Nanobody variants against a bleomycin resistance protein

The target is a bleomycin resistance protein from Pseudomonadota.

Target sequence: MHLARAIPIIRIFSEQKAREFYVDFLGFTVEWEHRFDENFPLYAQVRRSDLILHLSEHHGDATPGSTIFVPMHDIDALHAELQRKDYKYGKPGVETLPWGRVLETVDPFGNRIRFCESPKGE

Starting nanobody sequence: EVQLVESGGGLVQPGRSLTLSCAASGSISSKSPAGWYRQAPGKQRELVAAIAHDEAYYADSVKGRFTISRDNAKNSIYLQMNSLRPEDTALYYCARIRLGEELEQYWGQGTQVTVSS

Folding the sequences together gives this model.
Amino acid sequence: MHLARAIPIIRIFSEQKAREFYVDFLGFTVEWEHRFDENFPLYAQVRRSDLILHLSEHHGDATPGSTIFVPMHDIDALHAELQRKDYKYGKPGVETLPWGRVLETVDPFGNRIRFCESPKGE
Amino acid sequence: EVQLVESGGGLVQPGRSLTLSCAASGSISSKSPAGWYRQAPGKQRELVAAIAHDEAYYADSVKGRFTISRDNAKNSIYLQMNSLRPEDTALYYCARIRLGEELEQYWGQGTQVTVSS
């Protein structure tokens, strides 16, 4: 038996606000979208680097207010990137914790991504 | 291999009812998003009803008359069509969606519904 990487399903409530945060702010690319019709809830796959997320407007797919932990390298580069952008909801800083340096983002729906760079050599 | 098989179509008089069913076989979750579409001659295919999780959606032209439902044990979806009208005449298709790293959409061959006096 082989278990592959997880793909978190993130509860969203607005395509426009989700696009502003995940695509315009965090730099994800939309790989595909699905709607049964133009007025129906969106389900989308977005990717940045090796991180794949599903974004869902369907009420049964996920609970809002989720948190995912994302190990990464070069967190200062990410921080600098986000500081240059015109995202209207506060920009995150970097916090030093015992397990690494953490940059936590919060989307318009209360979902969090905690980007974390471990100390070098781990 | 995923296969979808529709059944339940036929010729009926206006005002009568039909139940369409769509059984899925192969490796697709019984809870995958599913829908019914229809295509009348000379017209574009249109969504009739869809179900994702336990939430159902309907085209305005069928609201109040049609009901989509799901039987997870049988890996099947159904369309209960009441108060049928001649404008409901169409080839009805079942569709299922696999939401993985690739978007995959599966279609049945369709079942004909004809409403005429």

All structures and effects on binding here are computed predictions, plausible estimates rather than measurements.

The first variant puts asparagine in place of His53 in the nanobody's CDR2 (numbering runs sequentially along each chain), and predicted affinity increases. The histidine rests against the target's Gly60 and Asp61 and hydrogen bonds to the aspartate. Asparagine keeps that bond and the Gly60 contact, and adds a hydrogen bond to the backbone of target His59. Its compact amide probably suits this loop better, even though binder Tyr57 loses its bond to target His58. Asn53 is carried forward.

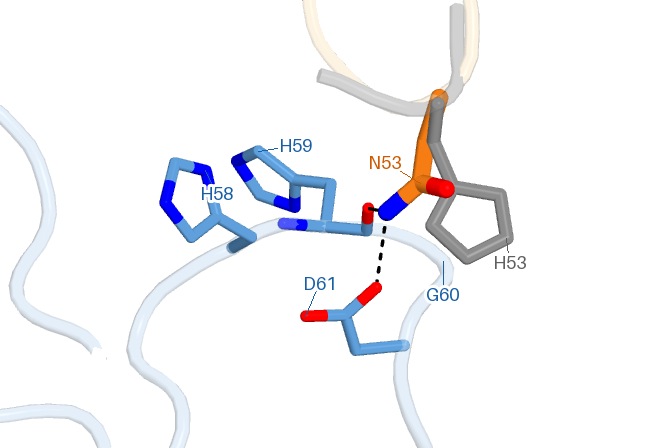
Asparagine (orange) in place of binder His53 (gray), with target His58, His59, Gly60 and Asp61 in blue. Each close-up shows one of several predicted models, with close polar atoms joined by dashes; a bond that most other predictions lack is treated as absent in the text.

With arginine in place of Asn53 and valine in place of Ile97 in CDR3, predicted binding is essentially unchanged. Arginine gives up the backbone bond to target His59, but forms a salt bridge with Asp61 and leans on His58. The smaller valine still reaches target His34 but no longer Phe36. Gains and losses may cancel, although neither substitution is seen alone, and neither is kept.

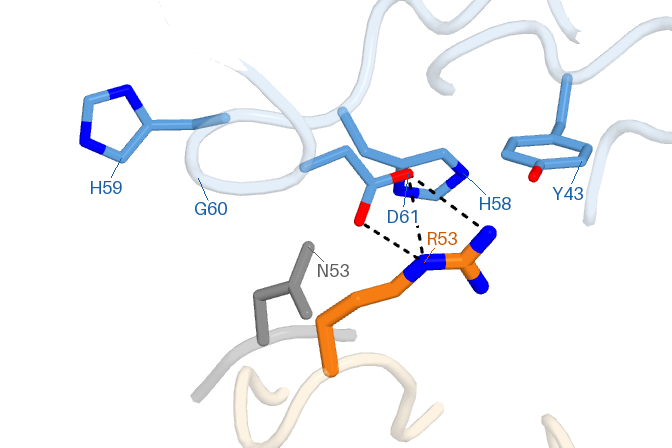
Arginine in place of binder Asn53, with target Tyr43 and the loop from His58 to Asp61.

Glutamine in place of Ile97 outperforms the best design so far in silico. Isoleucine touches both His34 and Phe36 of the target, whereas glutamine touches only His34. Elsewhere, binder Ala52 and Tyr57 come into contact with Phe36, and Tyr57 regains its hydrogen bond to target His58. The glutamine's own contacts do not explain the gain, which may come from the way CDR2 settles. Gln97 joins Asn53 in the design.

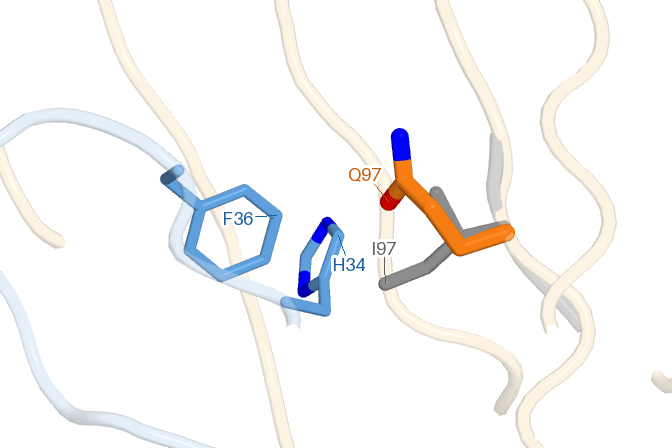
Glutamine in place of binder Ile97, beside target His34 and Phe36.

Leucine in place of Ile51, in CDR2, leaves predicted affinity about where it was. Both side chains only graze target Phe36, so rearranging the branches of this hydrophobic residue presumably matters little to the interface. Binder Asn53 loses its contact with target Gly60 at no evident cost. Ile51 stays.

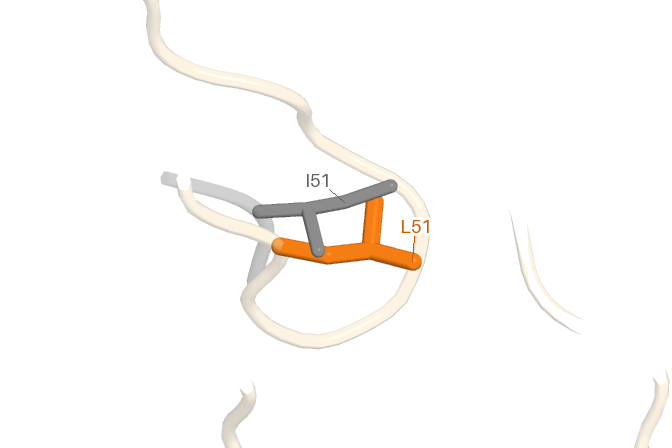
Leucine in place of binder Ile51, with no target residue near enough to be shown.

When glutamine goes in place of Ala50 in CDR2, predicted affinity decreases sharply. The alanine's methyl group lies directly against target Phe36, a ring that binder Pro33 and Leu47 also touch. The variant cannot be placed reliably on the target, so its contacts are unknown. A long polar side chain probably has no room in this snug hydrophobic spot, and the alanine is retained.

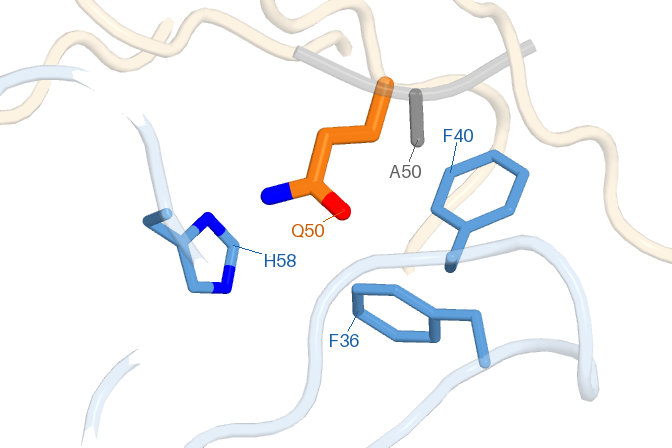
Glutamine in place of binder Ala50, with target Phe36, Phe40 and His58.

A variant with proline in place of Leu103, in CDR3, scores far below the best design so far. Leucine lies across Trp32 and His34, which project from the same face of a target strand. No dependable bound structure emerges with proline. It could both remove that packing and constrain the backbone of CDR3, and it is not adopted.

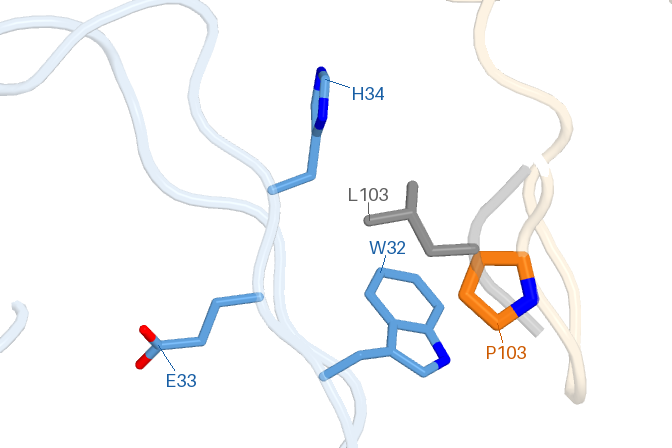
Proline in place of binder Leu103, alongside target Trp32, Glu33 and His34.

Valine in place of Ala52 in CDR2 makes no appreciable difference to predicted binding. The larger side chain keeps the contact with target Phe36 and extends to His58. Around Phe36 there is an exchange, with binder Gln97 gaining contact as Tyr57 loses it. The position evidently has room for more than a methyl group, but the design keeps its alanine at this step.

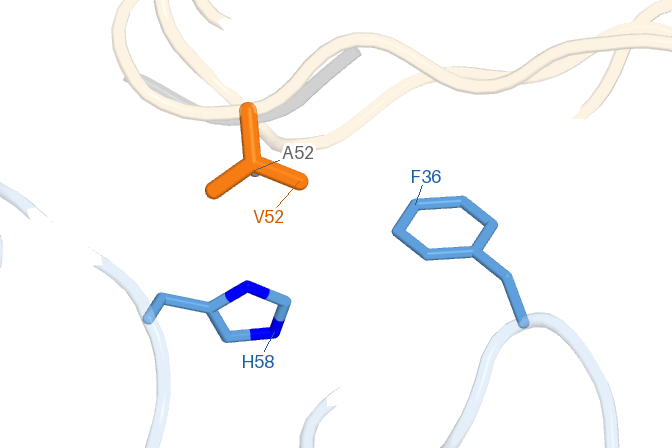
Valine in place of binder Ala52, near target Phe36 and His58.

Serine in place of Glu55 in CDR2 comes together with lysine in place of Glu101 in CDR3, and predicted binding is greatly reduced. Glu55 only brushes target His59, while Glu101 sits against target Ile7 and makes backbone hydrogen bonds with Trp32 and Gln45. The variant's placement is too uncertain to read. In the starting design Glu101 also forms a salt bridge with target Arg5, so a positive charge there may be repelled, though the serine could contribute too. Both glutamates remain.

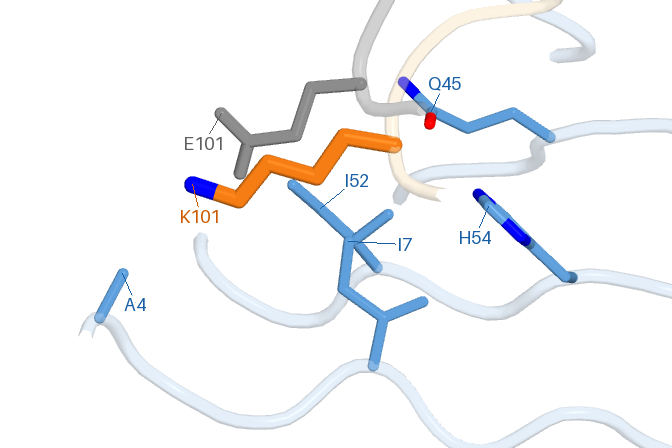
Lysine in place of binder Glu101, with target Ala4, Ile7, Gln45, Ile52 and His54.

Predicted affinity is lower with isoleucine in place of Tyr57 in CDR2. The tyrosine contacts target Phe36, Phe40 and Pro41 and hydrogen bonds to His58. Isoleucine holds on to Phe40 and Pro41 only. Hydrophobic character alone seems insufficient here, probably because a short branched side chain lacks the reach and flat face of the ring. Tyr57 is kept.

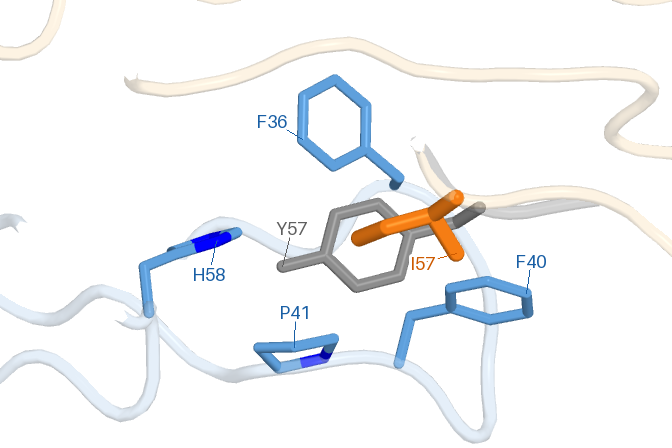
Isoleucine in place of binder Tyr57, among target Phe36, Phe40, Pro41 and His58.

The combination of tryptophan in place of Tyr58 in CDR2 and aspartate in place of Leu103 underperforms by a wide margin in silico. Binder Tyr58 has only a glancing contact with target Phe40, whereas Leu103 covers target Trp32 and His34. There is no trustworthy model of the new complex. A short, charged side chain against those rings is the likelier problem, but the two effects cannot be separated, and both substitutions are dropped.

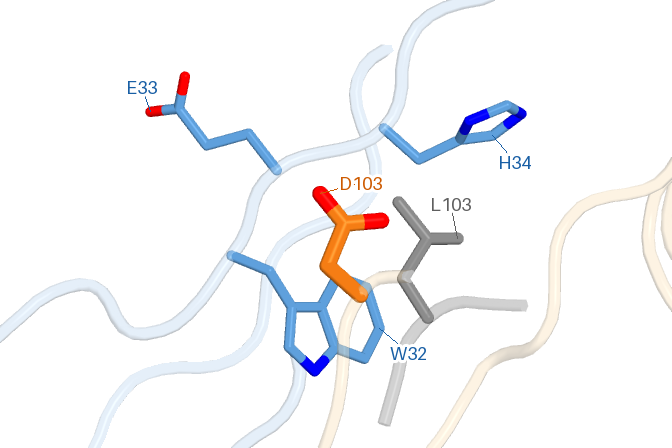
Aspartate in place of binder Leu103, with target Trp32, Glu33 and His34.

With asparagine in place of Tyr57 and valine in place of Glu102 in CDR3, predicted affinity decreases steeply. Tyr57 has broad contact with the target loop bearing Phe36, Phe40 and Pro41, while Glu102 scarcely reaches target Trp32. This variant also lacks a reliable bound arrangement. Loss of the tyrosine ring would fit the isoleucine result, although a cost from the valine cannot be excluded. Neither is carried forward.

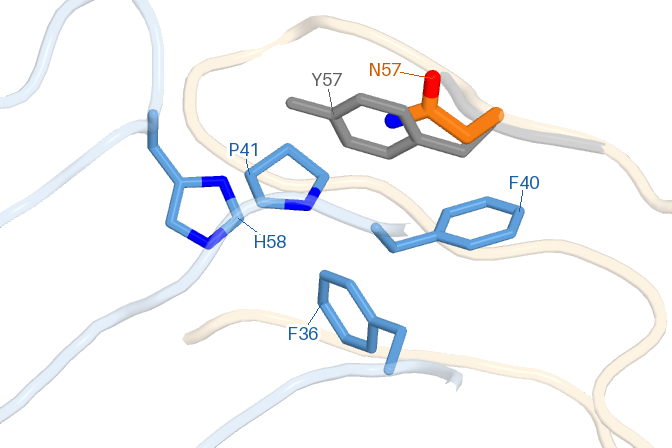
Asparagine in place of binder Tyr57, overlaid on the earlier design's pose, with target Phe36, Phe40, Pro41 and His58.

Glutamate in place of Leu103, as a single substitution, gives much lower predicted affinity. It still touches target Trp32 but loses His34, and over in CDR2, Tyr57 loses both its contact with target Phe36 and its hydrogen bond to His58. This aromatic patch appears to favor a nonpolar partner, since a carboxylate is costly to pull out of water. Leucine stays.

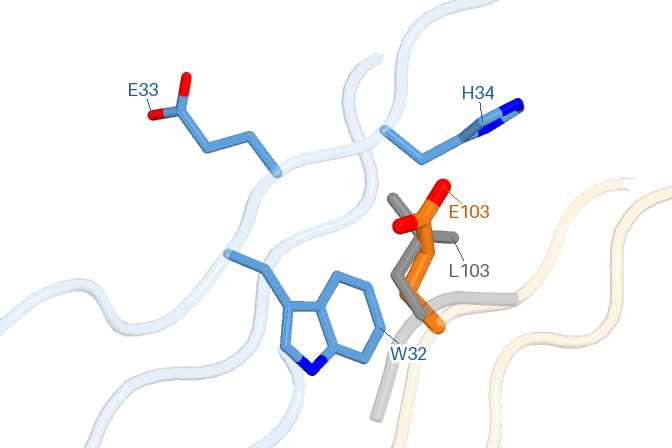
Glutamate in place of binder Leu103, next to target Trp32, Glu33 and His34.

Asparagine in place of Gly100 in CDR3 scores below the best design so far. Either residue makes only marginal contact with target Trp32, Gln45 and His54, so the contacts do not account for the decline. Glycine may allow a loop shape that is harder to adopt with a side chain, and it is retained.

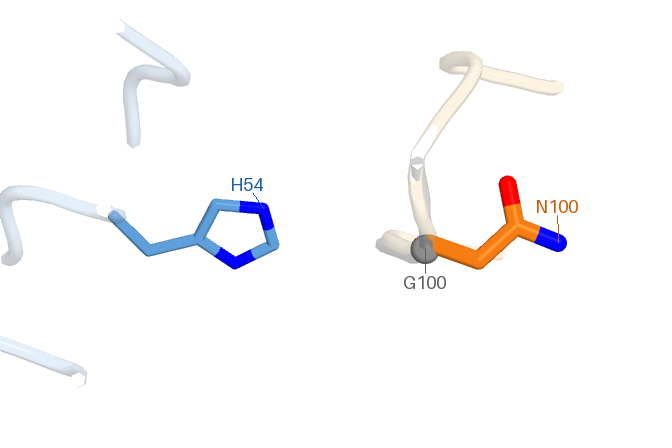
Asparagine in place of binder Gly100, near target His54.

With valine in place of Leu99 in CDR3, predicted binding is strongly reduced. Leucine spans target Trp32, His34 and Tyr43, and valine, one carbon shorter, misses His34. Neighboring contacts shift too: binder Gly100 gains a backbone hydrogen bond to target His54, Glu101 moves from target Ile7 to Ile52, and Tyr57 leaves target Phe36. The position seems to need enough length to cover the whole aromatic cluster, and valine is not taken up.

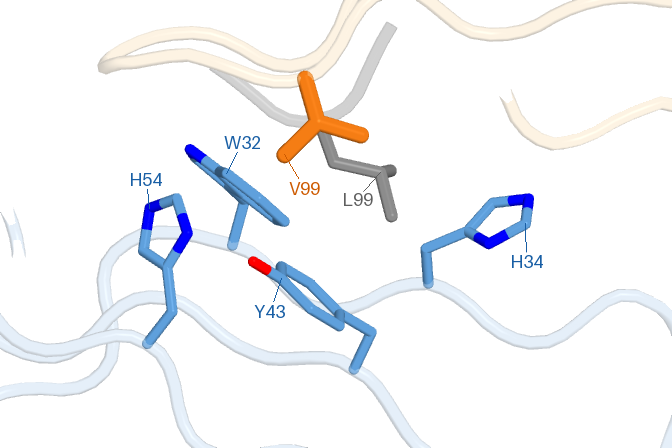
Valine in place of binder Leu99, with target Trp32, His34, Tyr43 and His54.

Valine in place of Ala52 is next paired with tyrosine in place of Leu99, and predicted binding is improved. Tyrosine preserves the contacts with target Trp32, His34 and Tyr43 and adds a hydrogen bond to His34. Valine again touches target Phe36 and His58. Binder Gln97 gains contact with Phe36, while Tyr57 loses that contact and its bond to His58. Because Val52 alone makes little difference, the tyrosine probably supplies the gain, though the two may cooperate. Both are carried forward.

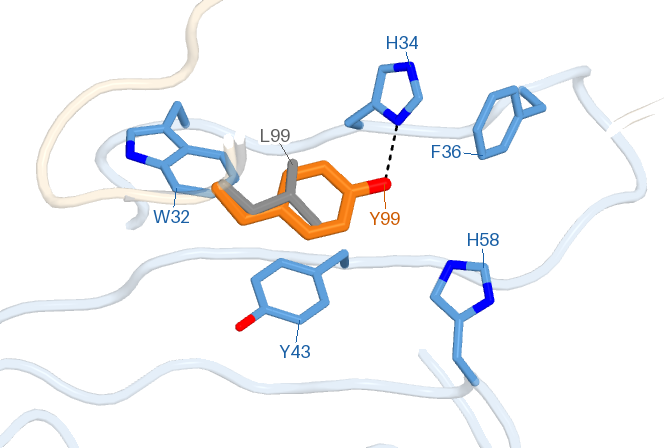
Tyrosine in place of binder Leu99, with target Trp32, His34, Phe36, Tyr43 and His58.

A variant with leucine in place of Val52 and valine in place of Gln97 scores about level with the best design so far. Leucine adds target Pro41 to the contacts with Phe36 and His58. Valine at 97 still lies against target His34 and Phe36, but cannot make the hydrogen bond that Gln97 now forms with His34. Binder Ala50 also reaches target Phe40 and Tyr99 reaches target His58, while Asn53 slips off target Gly60. Extra packing may offset the lost bond. Val52 and Gln97 remain.

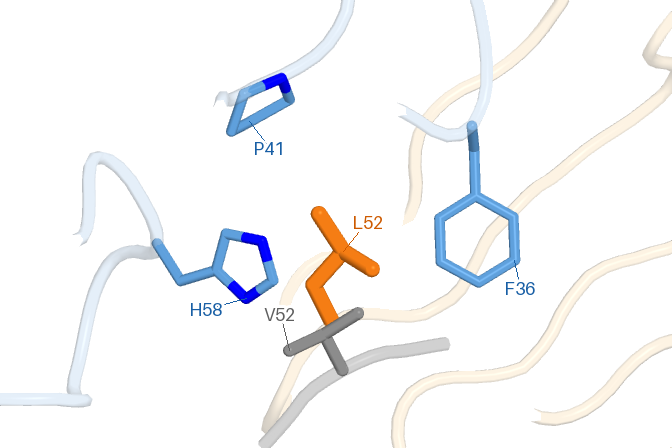
Leucine in place of binder Val52, with target Phe36, Pro41 and His58.

Methionine in place of Tyr99, together with asparagine in place of Leu103, makes predicted affinity much lower. Methionine still spans target Trp32, His34 and Tyr43, but without the hydrogen bond to His34. Asparagine keeps Trp32 and loses His34, as glutamate does at this position, and binder Gln97 loses target Phe36. That parallel points toward position 103, although both substitutions may contribute. Neither is kept.

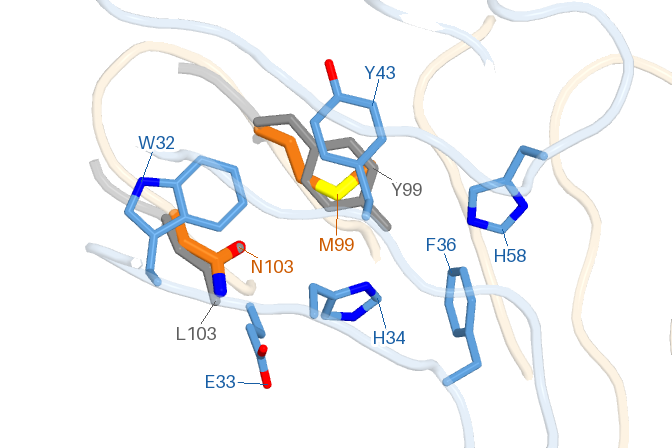
Methionine in place of binder Tyr99 and asparagine in place of Leu103, with target Trp32, Glu33, His34, Phe36, Tyr43 and His58.

The best design overall has valine in place of Ala52, asparagine in place of His53, glutamine in place of Ile97 and tyrosine in place of Leu99. Its predicted affinity is far higher than that of the starting nanobody, and its interface is modelled with moderate confidence.

Final sequence: EVQLVESGGGLVQPGRSLTLSCAASGSISSKSPAGWYRQAPGKQRELVAAIVNDEAYYADSVKGRFTISRDNAKNSIYLQMNSLRPEDTALYYCARQRYGEELEQYWGQGTQVTVSS

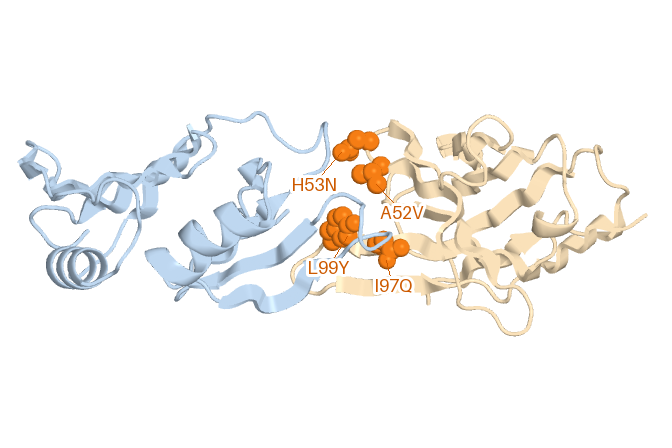
The final complex, with the target in pale blue, the nanobody in pale orange and the side chains that differ from the start as orange spheres.

The predictions favor a binder that covers two aromatic patches on this target. On the strands bearing Trp32, His34 and Tyr43, they favor a large side chain at binder position 99, with tyrosine the best of those tried, and leucine at 103. Between these, glycine is preferred to asparagine at 100, and Glu101 pairs with target Arg5 while making backbone hydrogen bonds with Trp32 and Gln45. Glutamine does better than isoleucine at 97, though valine is tolerated alongside Leu52.

The second patch is the target loop from Phe36 to Pro41. Binder Pro33, Tyr37, Leu47, Ala50 and Val52 gather around Phe36, and the ring of Tyr57 covers target Phe40 and Pro41. Position 50 appears to need a small side chain, while 52 accepts aliphatic ones of several sizes. Nearby, target His59 to Asp61 favors a hydrogen bonding partner such as Asn53.

The predictions argue against a long polar residue at 50, loss of the ring at 57, a shortened side chain at 99, proline or a polar or charged residue at 103 and, less certainly, a positive charge at 101.